Student: The target is a plasmid stabilization protein from Opitutae: MPVELRLSKRFLKSLQKLSDEEHARVEDALIRLQKIWGAPHQHTGLSIRRLHSGYFECRAGLDLRIVYRISLDGLEIVLAGNHDDVRRLLRNE

The starting binder is a nanobody: QVQLQESGGGLVQAGGSLRLSCAVSGIIVSKTFMYWYRQAPGKQRELVAIIMKRGFTFYADSAKGRFTISRDNTKNTVYLQMDNLKPEDTAVYYCNADKGNGDYWGQGTQVTVSS

In silico complex, binder last:
């Protein structure tokens, strides 16, 4: 069973700033993230990193990242953005 | 010119079902993130469901297990199947498209659920 993904309001707002190409990259990364969570020994191509404050990030492109949190029921997707967007998120935590 | 037109709203008893349609012209629904939002009187507009370009779907917690977003790419139309409706689902439902450089909204369709 694929892991459940939840989309935060912050993530939805961040999508509005992205191009059509960046939307496609975000969707592809979410699909991969959901698959890897069901088979953690096979997480390739995502470059997953642990951030402070309980966040994780994975890459959706060269300068595009997805930030999420892990819960017992699945993943909460918090942000899609560049390095500066992630820094702003973490600064407020 | 991009146009989104919702239909299928109405009055329904609690526990009933409705299927909303959003007919789209000017953009291709299979190449666009398509959304359903709703707004009850006195409340902020809230997300109900998303269908992404490759068909990946997501639902707000209030909709999970009861609502299903889908699309028919040959008719360029997005649907929201709403089952087991509750009075709390009473709202104007909006179809929305996020096309990189444009944010497009329909006029909305009223859904009223009586107890």
């Amino acid at each position: 069973m694929p892991v459940e993904l939840r989309l935060s309001k912050r993530f939805l707002k961040s999508l509005q700033k992205l191009s059509d190409e960046e939307h496609a990259r975000v969707e592809d990364a979410l699909i991969r993230l959901q698959k890897i969570w069901g088979a953690p020994h096979q997480h390739t191509g995502l470059s997953i990193r642990r951030l402070h404050s309980g966040y994780f990030e994975c890459r959706a492109g060269l300068d595009l990242r997805i930030v999420y949190r892990i819960s017992l029921d699945g993943l909460e997707i918090v942000l899609a953005g560049n390095h500066d967007d992630v820094r702003r998120l973490l600064r407020n935590e | 010119q991009v146009q989104l037109q919702e239909s299928g709203g109405g009055l329904v008893q609690a526990g009933g079902s409705l299927r909303l349609s959003c007919a789209v012209s000017g953009i291709i629904v299979s190449k666009t993130f398509m959304y359903w939002y709703r707004q009850a009187p006195g409340k902020q507009r809230e997300l109900v469901a998303i269908i992404m370009k490759r068909g990946f779907t997501f639902y707000a917690d209030s909709a999970k297990g009861r609502f299903t977003i889908s699309r028919d790419n040959t008719k360029n139309t997005v649907y929201l199947q709403m089952d087991n409706l509750k009075p709390e689902d009473t709202a104007v439902y909006y179809c929305n498209a996020d096309k990189g450089n444009g944010d497009y909204w329909g006029q909305g369709t009223q859904v009223t659920v009586s107890s």

Where do they meet?

Tutor: Mostly along the target's helices and a neighbouring strand. The nanobody's CDR2 loop settles around target E27, with M52, F56 and F58 covering a hydrophobic patch formed by target L5, L7, L30 and I31. Binder F33, in CDR1, lies against target L15, H23 and E27. Salt bridges join binder R54 to target D28, and K99 in CDR3 to target D20. Numbering runs sequentially along each chain, without an antibody scheme. All structures and binding effects here are computed, not measured.

Student: What happens with R54K, D98E and G100R?

Tutor: The variant is predicted to be neutral, so the starting design remains the current lead. Lysine keeps the salt bridge to target D28 but no longer reaches I31. In CDR3, E98 moves from target H23 to Q16, while R100 exchanges a backbone hydrogen bond to target D20 for packing against K17 and S19. These trades may simply cancel.

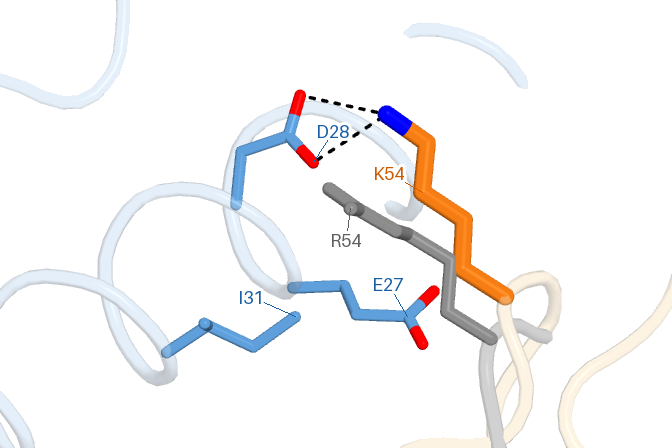
R54K beside target E27, D28 and I31, with the old side chain gray, the new one orange and target residues blue. The close-ups each come from a single predicted structure, whose polar contacts are dashed; the text goes by what most predictions agree on, which may be fewer bonds.

Student: And R54K with K53P and D103N?

Tutor: This combination is predicted to be beneficial and becomes the current lead. Proline gives up K53's hydrogen bonds to target D20 and E27, while K54 holds the D28 bridge. N103 now touches target Q16, and framework Q44 gains a hydrogen bond to target K9. Proline may stiffen CDR2 usefully, though its share cannot be separated out.

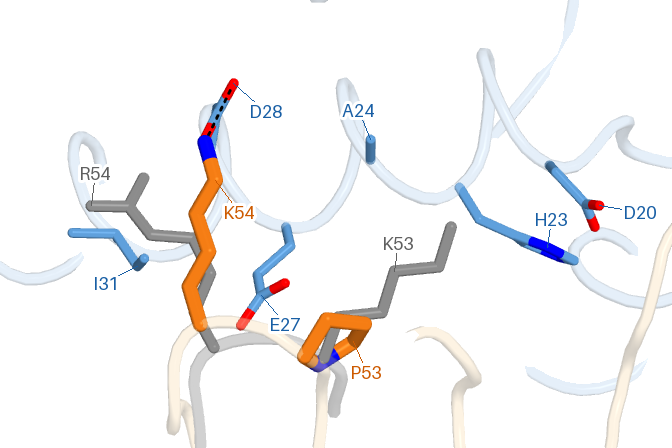
R54K and K53P near target D20, E27 and D28.

Student: What about F33D, P53T and G55S?

Tutor: They are predicted to be strongly deleterious. D33 hydrogen-bonds to target H23 but loses the ring's packing, and binder L47 comes away from target L12. T53 adds hydrogen bonds to target E27, and S55 preserves glycine's backbone bond there. The new polar contacts apparently cannot replace the lost hydrophobic ones.

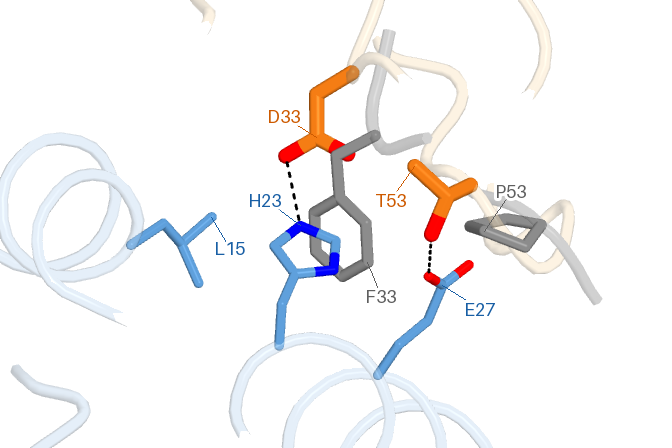
F33D and P53T with target L15, H23 and E27.

Student: How do Y35W, G55Y and G100A fare?

Tutor: The prediction is strongly deleterious. W35 packs more closely against target L12 and L15, and Y55 retains the backbone bond to E27. However, A100 loses its backbone bond to target D20, and binder K99 stops packing there. Loosening CDR3 may contribute, as may replacing the flexible glycine in CDR2.

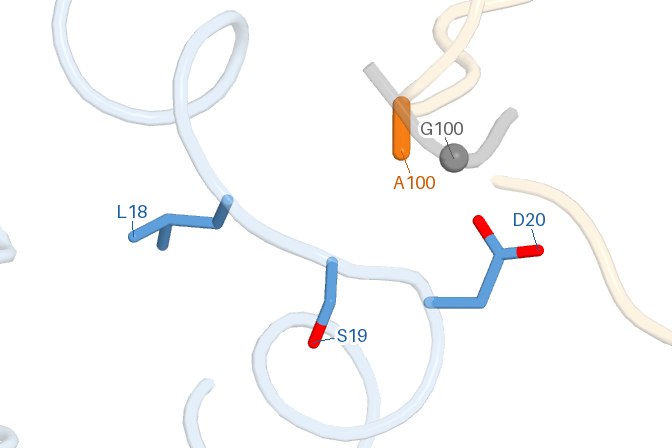
G100A beside target L18, S19 and D20.

Student: Suppose the mutations are F33R, G55Y and F56Y.

Tutor: That variant is predicted to be strongly deleterious, and it cannot be placed reliably on the target. In the current lead, F33 covers target L15 and F56 covers L5, L30 and I31. Adding charge or a hydroxyl near those greasy residues could be costly, but this is only an inference.

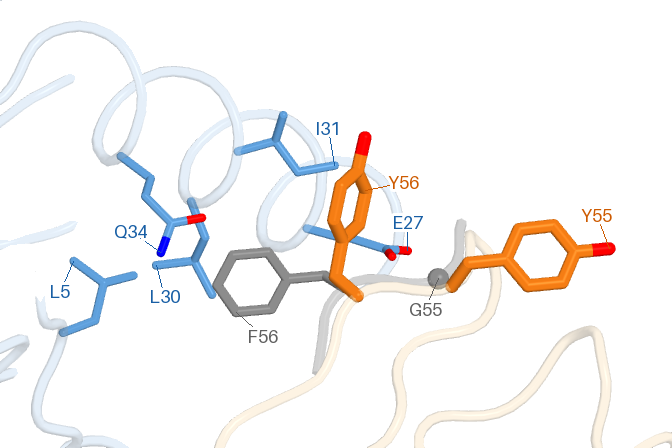
F56Y and G55Y laid onto the current lead's pose, near target L5, E27 and I31.

Student: What do I50L, D98F and G100P do?

Tutor: They are predicted to be deleterious. L50, like isoleucine, only grazes target L7. F98 keeps contact with target Q16 but loses H23. Proline, which has no backbone NH to donate, rests against target S19 without the bond to D20. Binder K99 and N103 also lose packing, suggesting a poorer CDR3 fit.

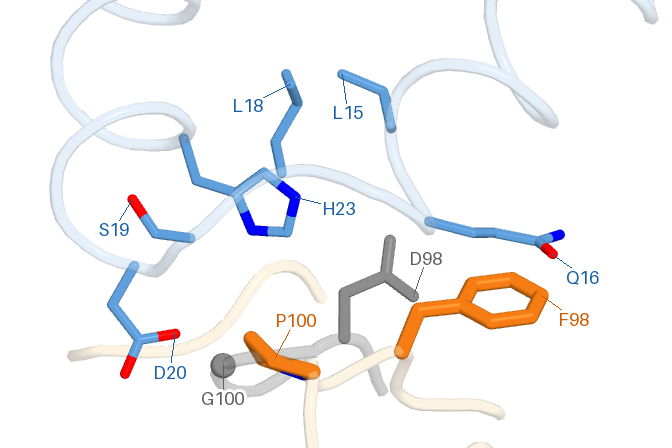
D98F and G100P near target Q16, S19, D20 and H23.

Student: And I50T, D98Y and N103S?

Tutor: Here the predicted effect is strongly deleterious. Y98 adds a hydrogen bond to the backbone of target Q16, but the shorter S103 loses touch with that residue, and T50 stays marginal. Binder Q44's bond to target K9 and K99's packing against target D20 also disappear. These changes do not clearly explain so large a drop.

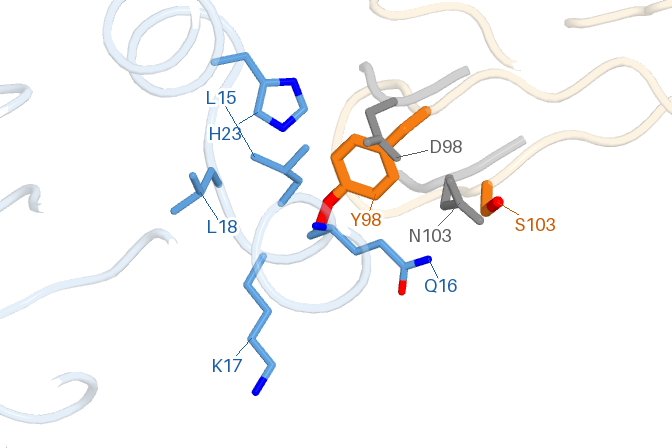
D98Y and N103S around target Q16 and H23.

Student: What comes of F33P, P53L and F56R?

Tutor: The set is predicted to be strongly deleterious, with no dependable binding arrangement to inspect. It removes the aromatic rings covering target L15 and the L5 patch, and puts a charge where F56 meets hydrophobic side chains. Leucine also lifts proline's restraint on CDR2. Any of these might matter.

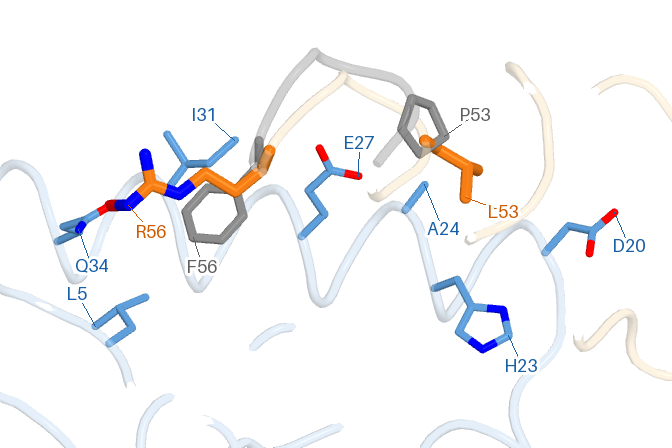
F56R and P53L with target L5, H23, E27 and I31.

Student: How about P53E, K54D and F56W?

Tutor: Strongly deleterious again, by prediction, and the pose is uncertain. The current lead offers K54 to target E27 and D28, both acidic. This variant offers acids instead, so repulsion is a plausible cause, although the bulkier W56 could contribute.

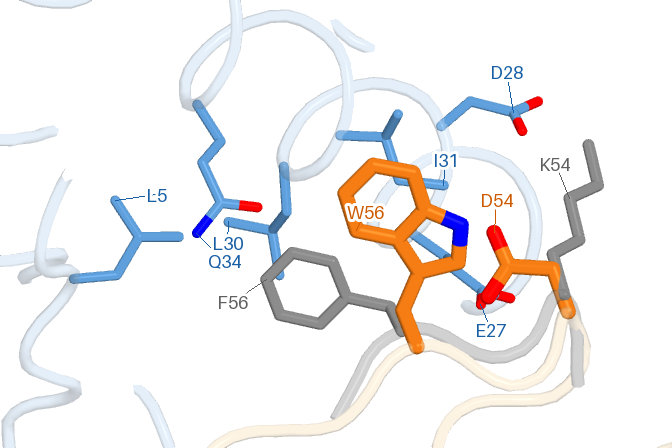
F56W and K54D laid onto the current lead's pose, beside target E27, D28 and I31.

Student: What if F56W comes with D98E and K99Q?

Tutor: That too is predicted to be strongly deleterious. No trustworthy complex emerges, so the new contacts are unknown. Glutamine cannot reproduce K99's salt bridge to target D20, and tryptophan needs more room than F56 beside target L30 and I31.

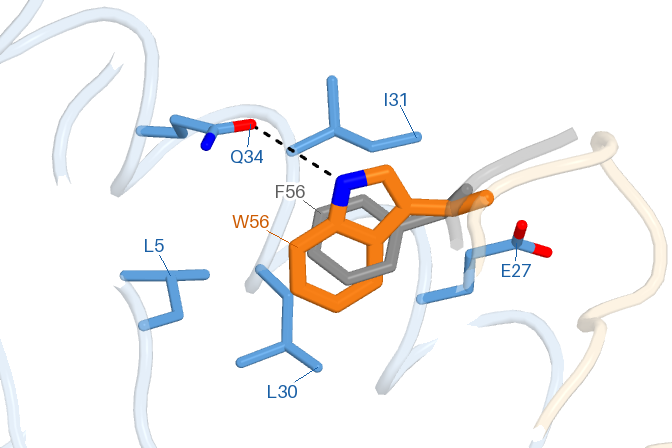
F56W among target L5, E27, L30, I31 and Q34.

Student: And I50Y, K54S and F58Y?

Tutor: Together they are predicted to be strongly deleterious, leaving the binding geometry unresolved. Serine removes the charge that pairs with target D28. Binder I50 and F58 both lie near target L7, so tyrosines at both positions might crowd that spot or bury unpartnered hydroxyls.

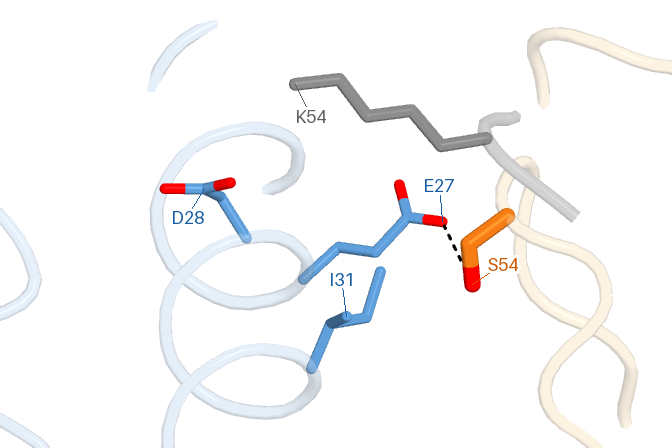
K54S beside target E27, D28 and I31.

Student: What is the effect of T32A, K54L and N103Q?

Tutor: It is predicted to be deleterious. L54 keeps the backbone bond to target E27 and gains packing against I31, but forfeits the D28 salt bridge. Position 32 has no lasting contact either way, and Q103 still meets target Q16. Extra packing seems a poor exchange for the charge, though binder Q44, K64 and D98 lose contacts too.

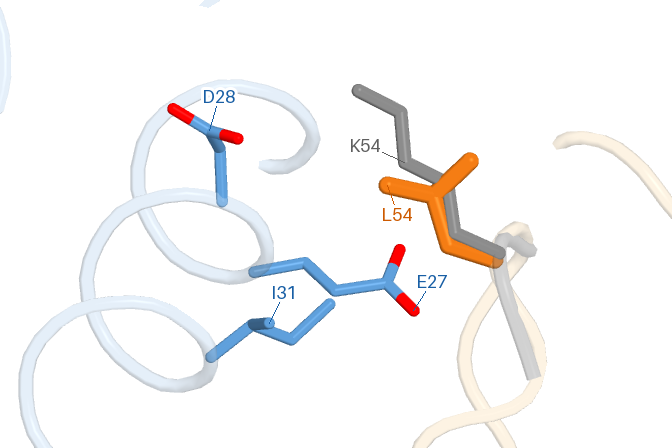
K54L with target E27, D28 and I31.

Student: Take M52L, K99Y and N103Q.

Tutor: These are predicted to be strongly deleterious. Branched leucine fails to reach target L30 as methionine does, and binder F56 loses its hold on target E27. Y99 merely brushes target D20, with no salt bridge. Q103 gains a hydrogen bond to target Q16, apparently too little to offset losses in both loops.

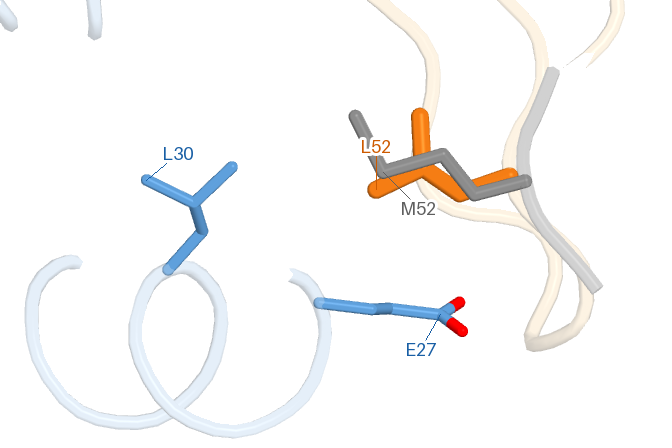
M52L next to target E27 and L30.

Student: What about Y35I, M52E and G55H?

Tutor: The variant is predicted to be strongly deleterious, and its position on the target is unclear. Binder M52 normally lies against target E27 and L30. Glutamate there would face a like charge and a hydrophobic side chain, probably a poor match, but the other mutations may share responsibility.

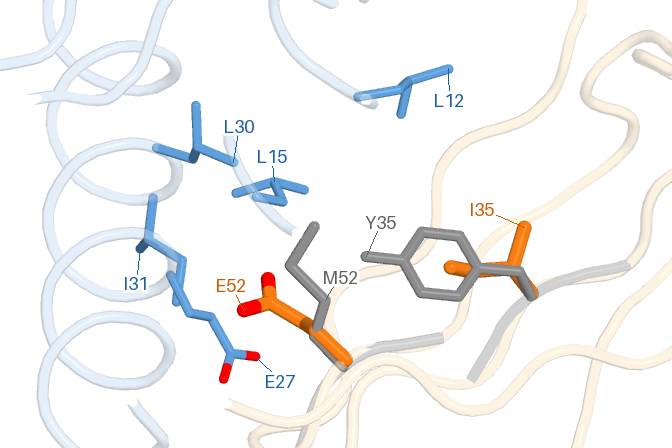
M52E and Y35I laid onto the current lead's pose, near target L12, L15, E27 and L30.

Student: How do K54N, K99R and G100M compare?

Tutor: They come out as strongly deleterious in the prediction, without a reliable pose. Asparagine removes the charge facing target D28. R99 stays positive, but changing it along with G100 might disturb how CDR3 meets target D20.

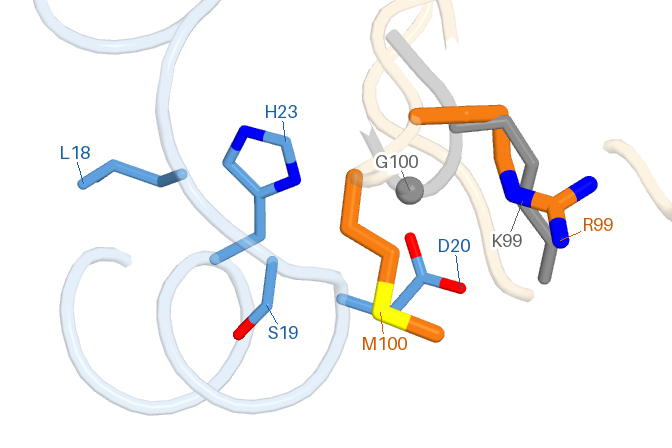
G100M and K99R laid onto the current lead's pose, around target S19, D20 and H23.

Student: And F33P, Y35R and F56W?

Tutor: This set is predicted to be deleterious. W56 reaches further, touching target L7 and hydrogen-bonding to Q34, and R35 bonds to the backbone of target L12. Meanwhile P33 loses target E27, and binder M52, K64 and K99 stop packing against target L30, E4 and D20, respectively. The local gains may come at the expense of the overall fit.

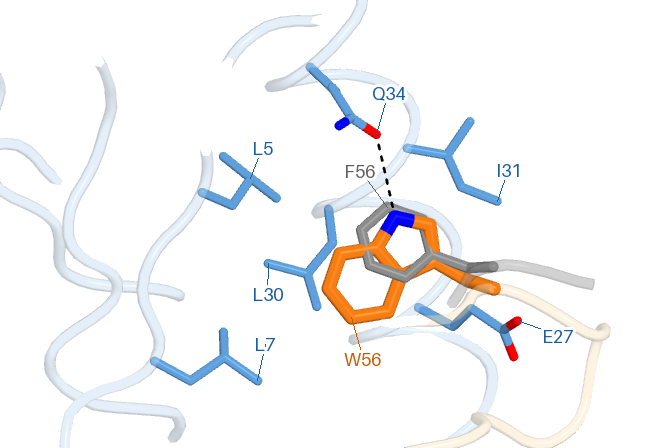
F56W with target L5, L7, E27, L30, I31 and Q34.

Student: What happens with F33I, F56V and G102R?

Tutor: The variant is predicted to be beneficial and takes over as the current lead. I33 keeps only target H23, V56 keeps E27 and I31 but leaves L5 and L30, and R102 makes no lasting contact. Elsewhere, binder Y35 gains packing against target L12, L47 reaches target L7, and Y37 hydrogen-bonds to target Q16. Binder D61 also escapes the like-charged target E4, though Q44 and M52 lose contacts. Smaller hydrophobic side chains may let the nanobody settle differently, bringing more framework into play.

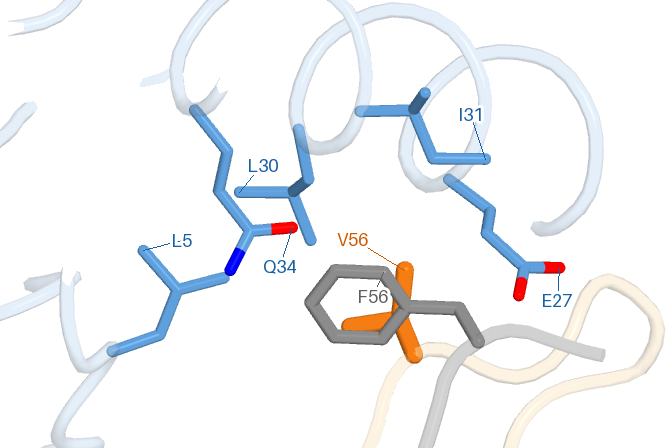
F56V near target L5, E27, L30 and I31.

Student: From there, what do T57L, F58L and G100R do?

Tutor: They are predicted to be beneficial, and all three enter the current lead. L58 loses target R6 but keeps the hydrophobic cluster of L5, L7, F11, L30 and I77. L57 only skims target L5, and R100 preserves the backbone bond to D20. Binder Y59 gains a backbone-to-backbone hydrogen bond with target L5, while I50 and V56 add packing against target L7 and L30. A smaller residue at 58 may let the strands pair more closely, though no variant isolates it.

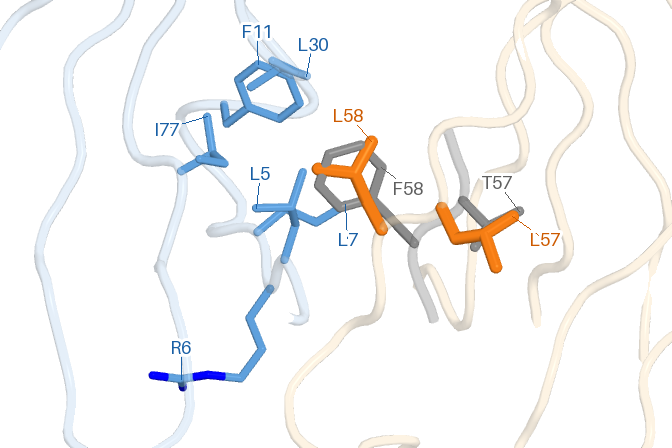
F58L and T57L beside target L5, L7, F11, L30 and I77.

Student: What about K54Q, Y59E and R100H?

Tutor: The predicted effect is deleterious, so the current lead stands. Q54 replaces the salt bridge to target D28 with a hydrogen bond. E59 retains the backbone pairing but brings a negative charge near target E4, while H100 still hydrogen-bonds to D20. Poorer charge matching is a likely explanation.

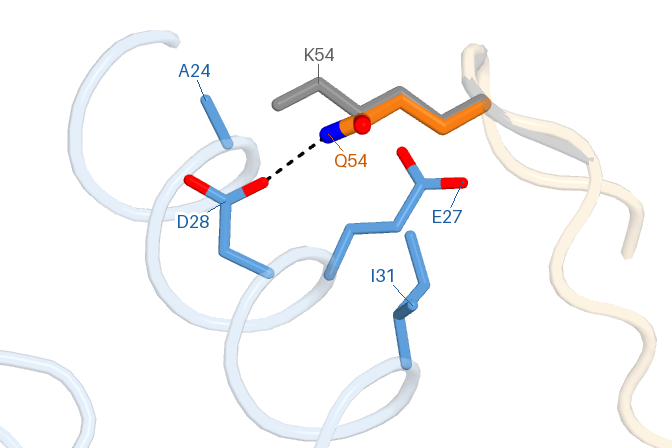
K54Q with target A24, E27, D28 and I31.

Student: Which design is best overall?

Tutor: The one carrying F33I, K53P, R54K, F56V, T57L, F58L, G100R, G102R and D103N. It is predicted to bind far better than the starting design, with a confidently modelled interface. Its sequence is: QVQLQESGGGLVQAGGSLRLSCAVSGIIVSKTIMYWYRQAPGKQRELVAIIMPKGVLLYADSAKGRFTISRDNTKNTVYLQMDNLKPEDTAVYYCNADKRNRNYWGQGTQVTVSS

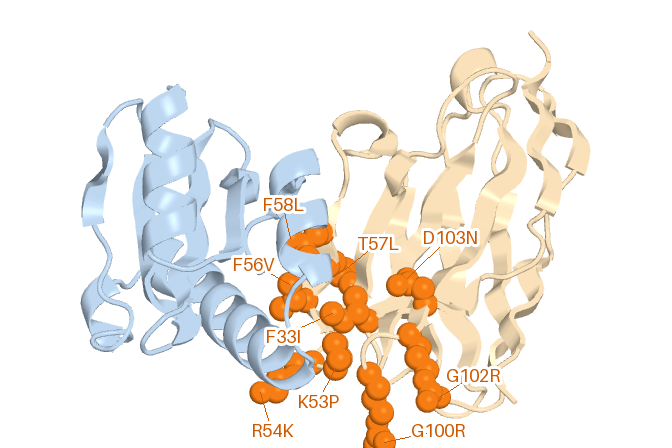
The whole final complex, with the target pale blue, the binder pale orange and side chains that differ from the start as orange spheres.

Student: So what does this target want from a binder?

Tutor: The predictions favor an interface built on CDR2. The backbone of binder residues 54 to 56 hydrogen-bonds to target E27, a positive side chain at 54 pairs with target D28, and methionine suits 52. Modest hydrophobic residues, valine at 56 and leucine at 58, cover the patch around target L30, while Y59 pairs its backbone with target L5 and L7. Binder I33 meets target H23, and Y35, Y37 and L47 cover target L12. Position 100 can bond to target D20 through its backbone as either glycine or arginine.

The predictions disfavor losing the positive charge at 54, placing acids near target E4, E27 or D28, putting charge or proline at 33, enlarging 56 and replacing G55. Because the mutations come in groups, these are inferred preferences rather than effects shown one residue at a time.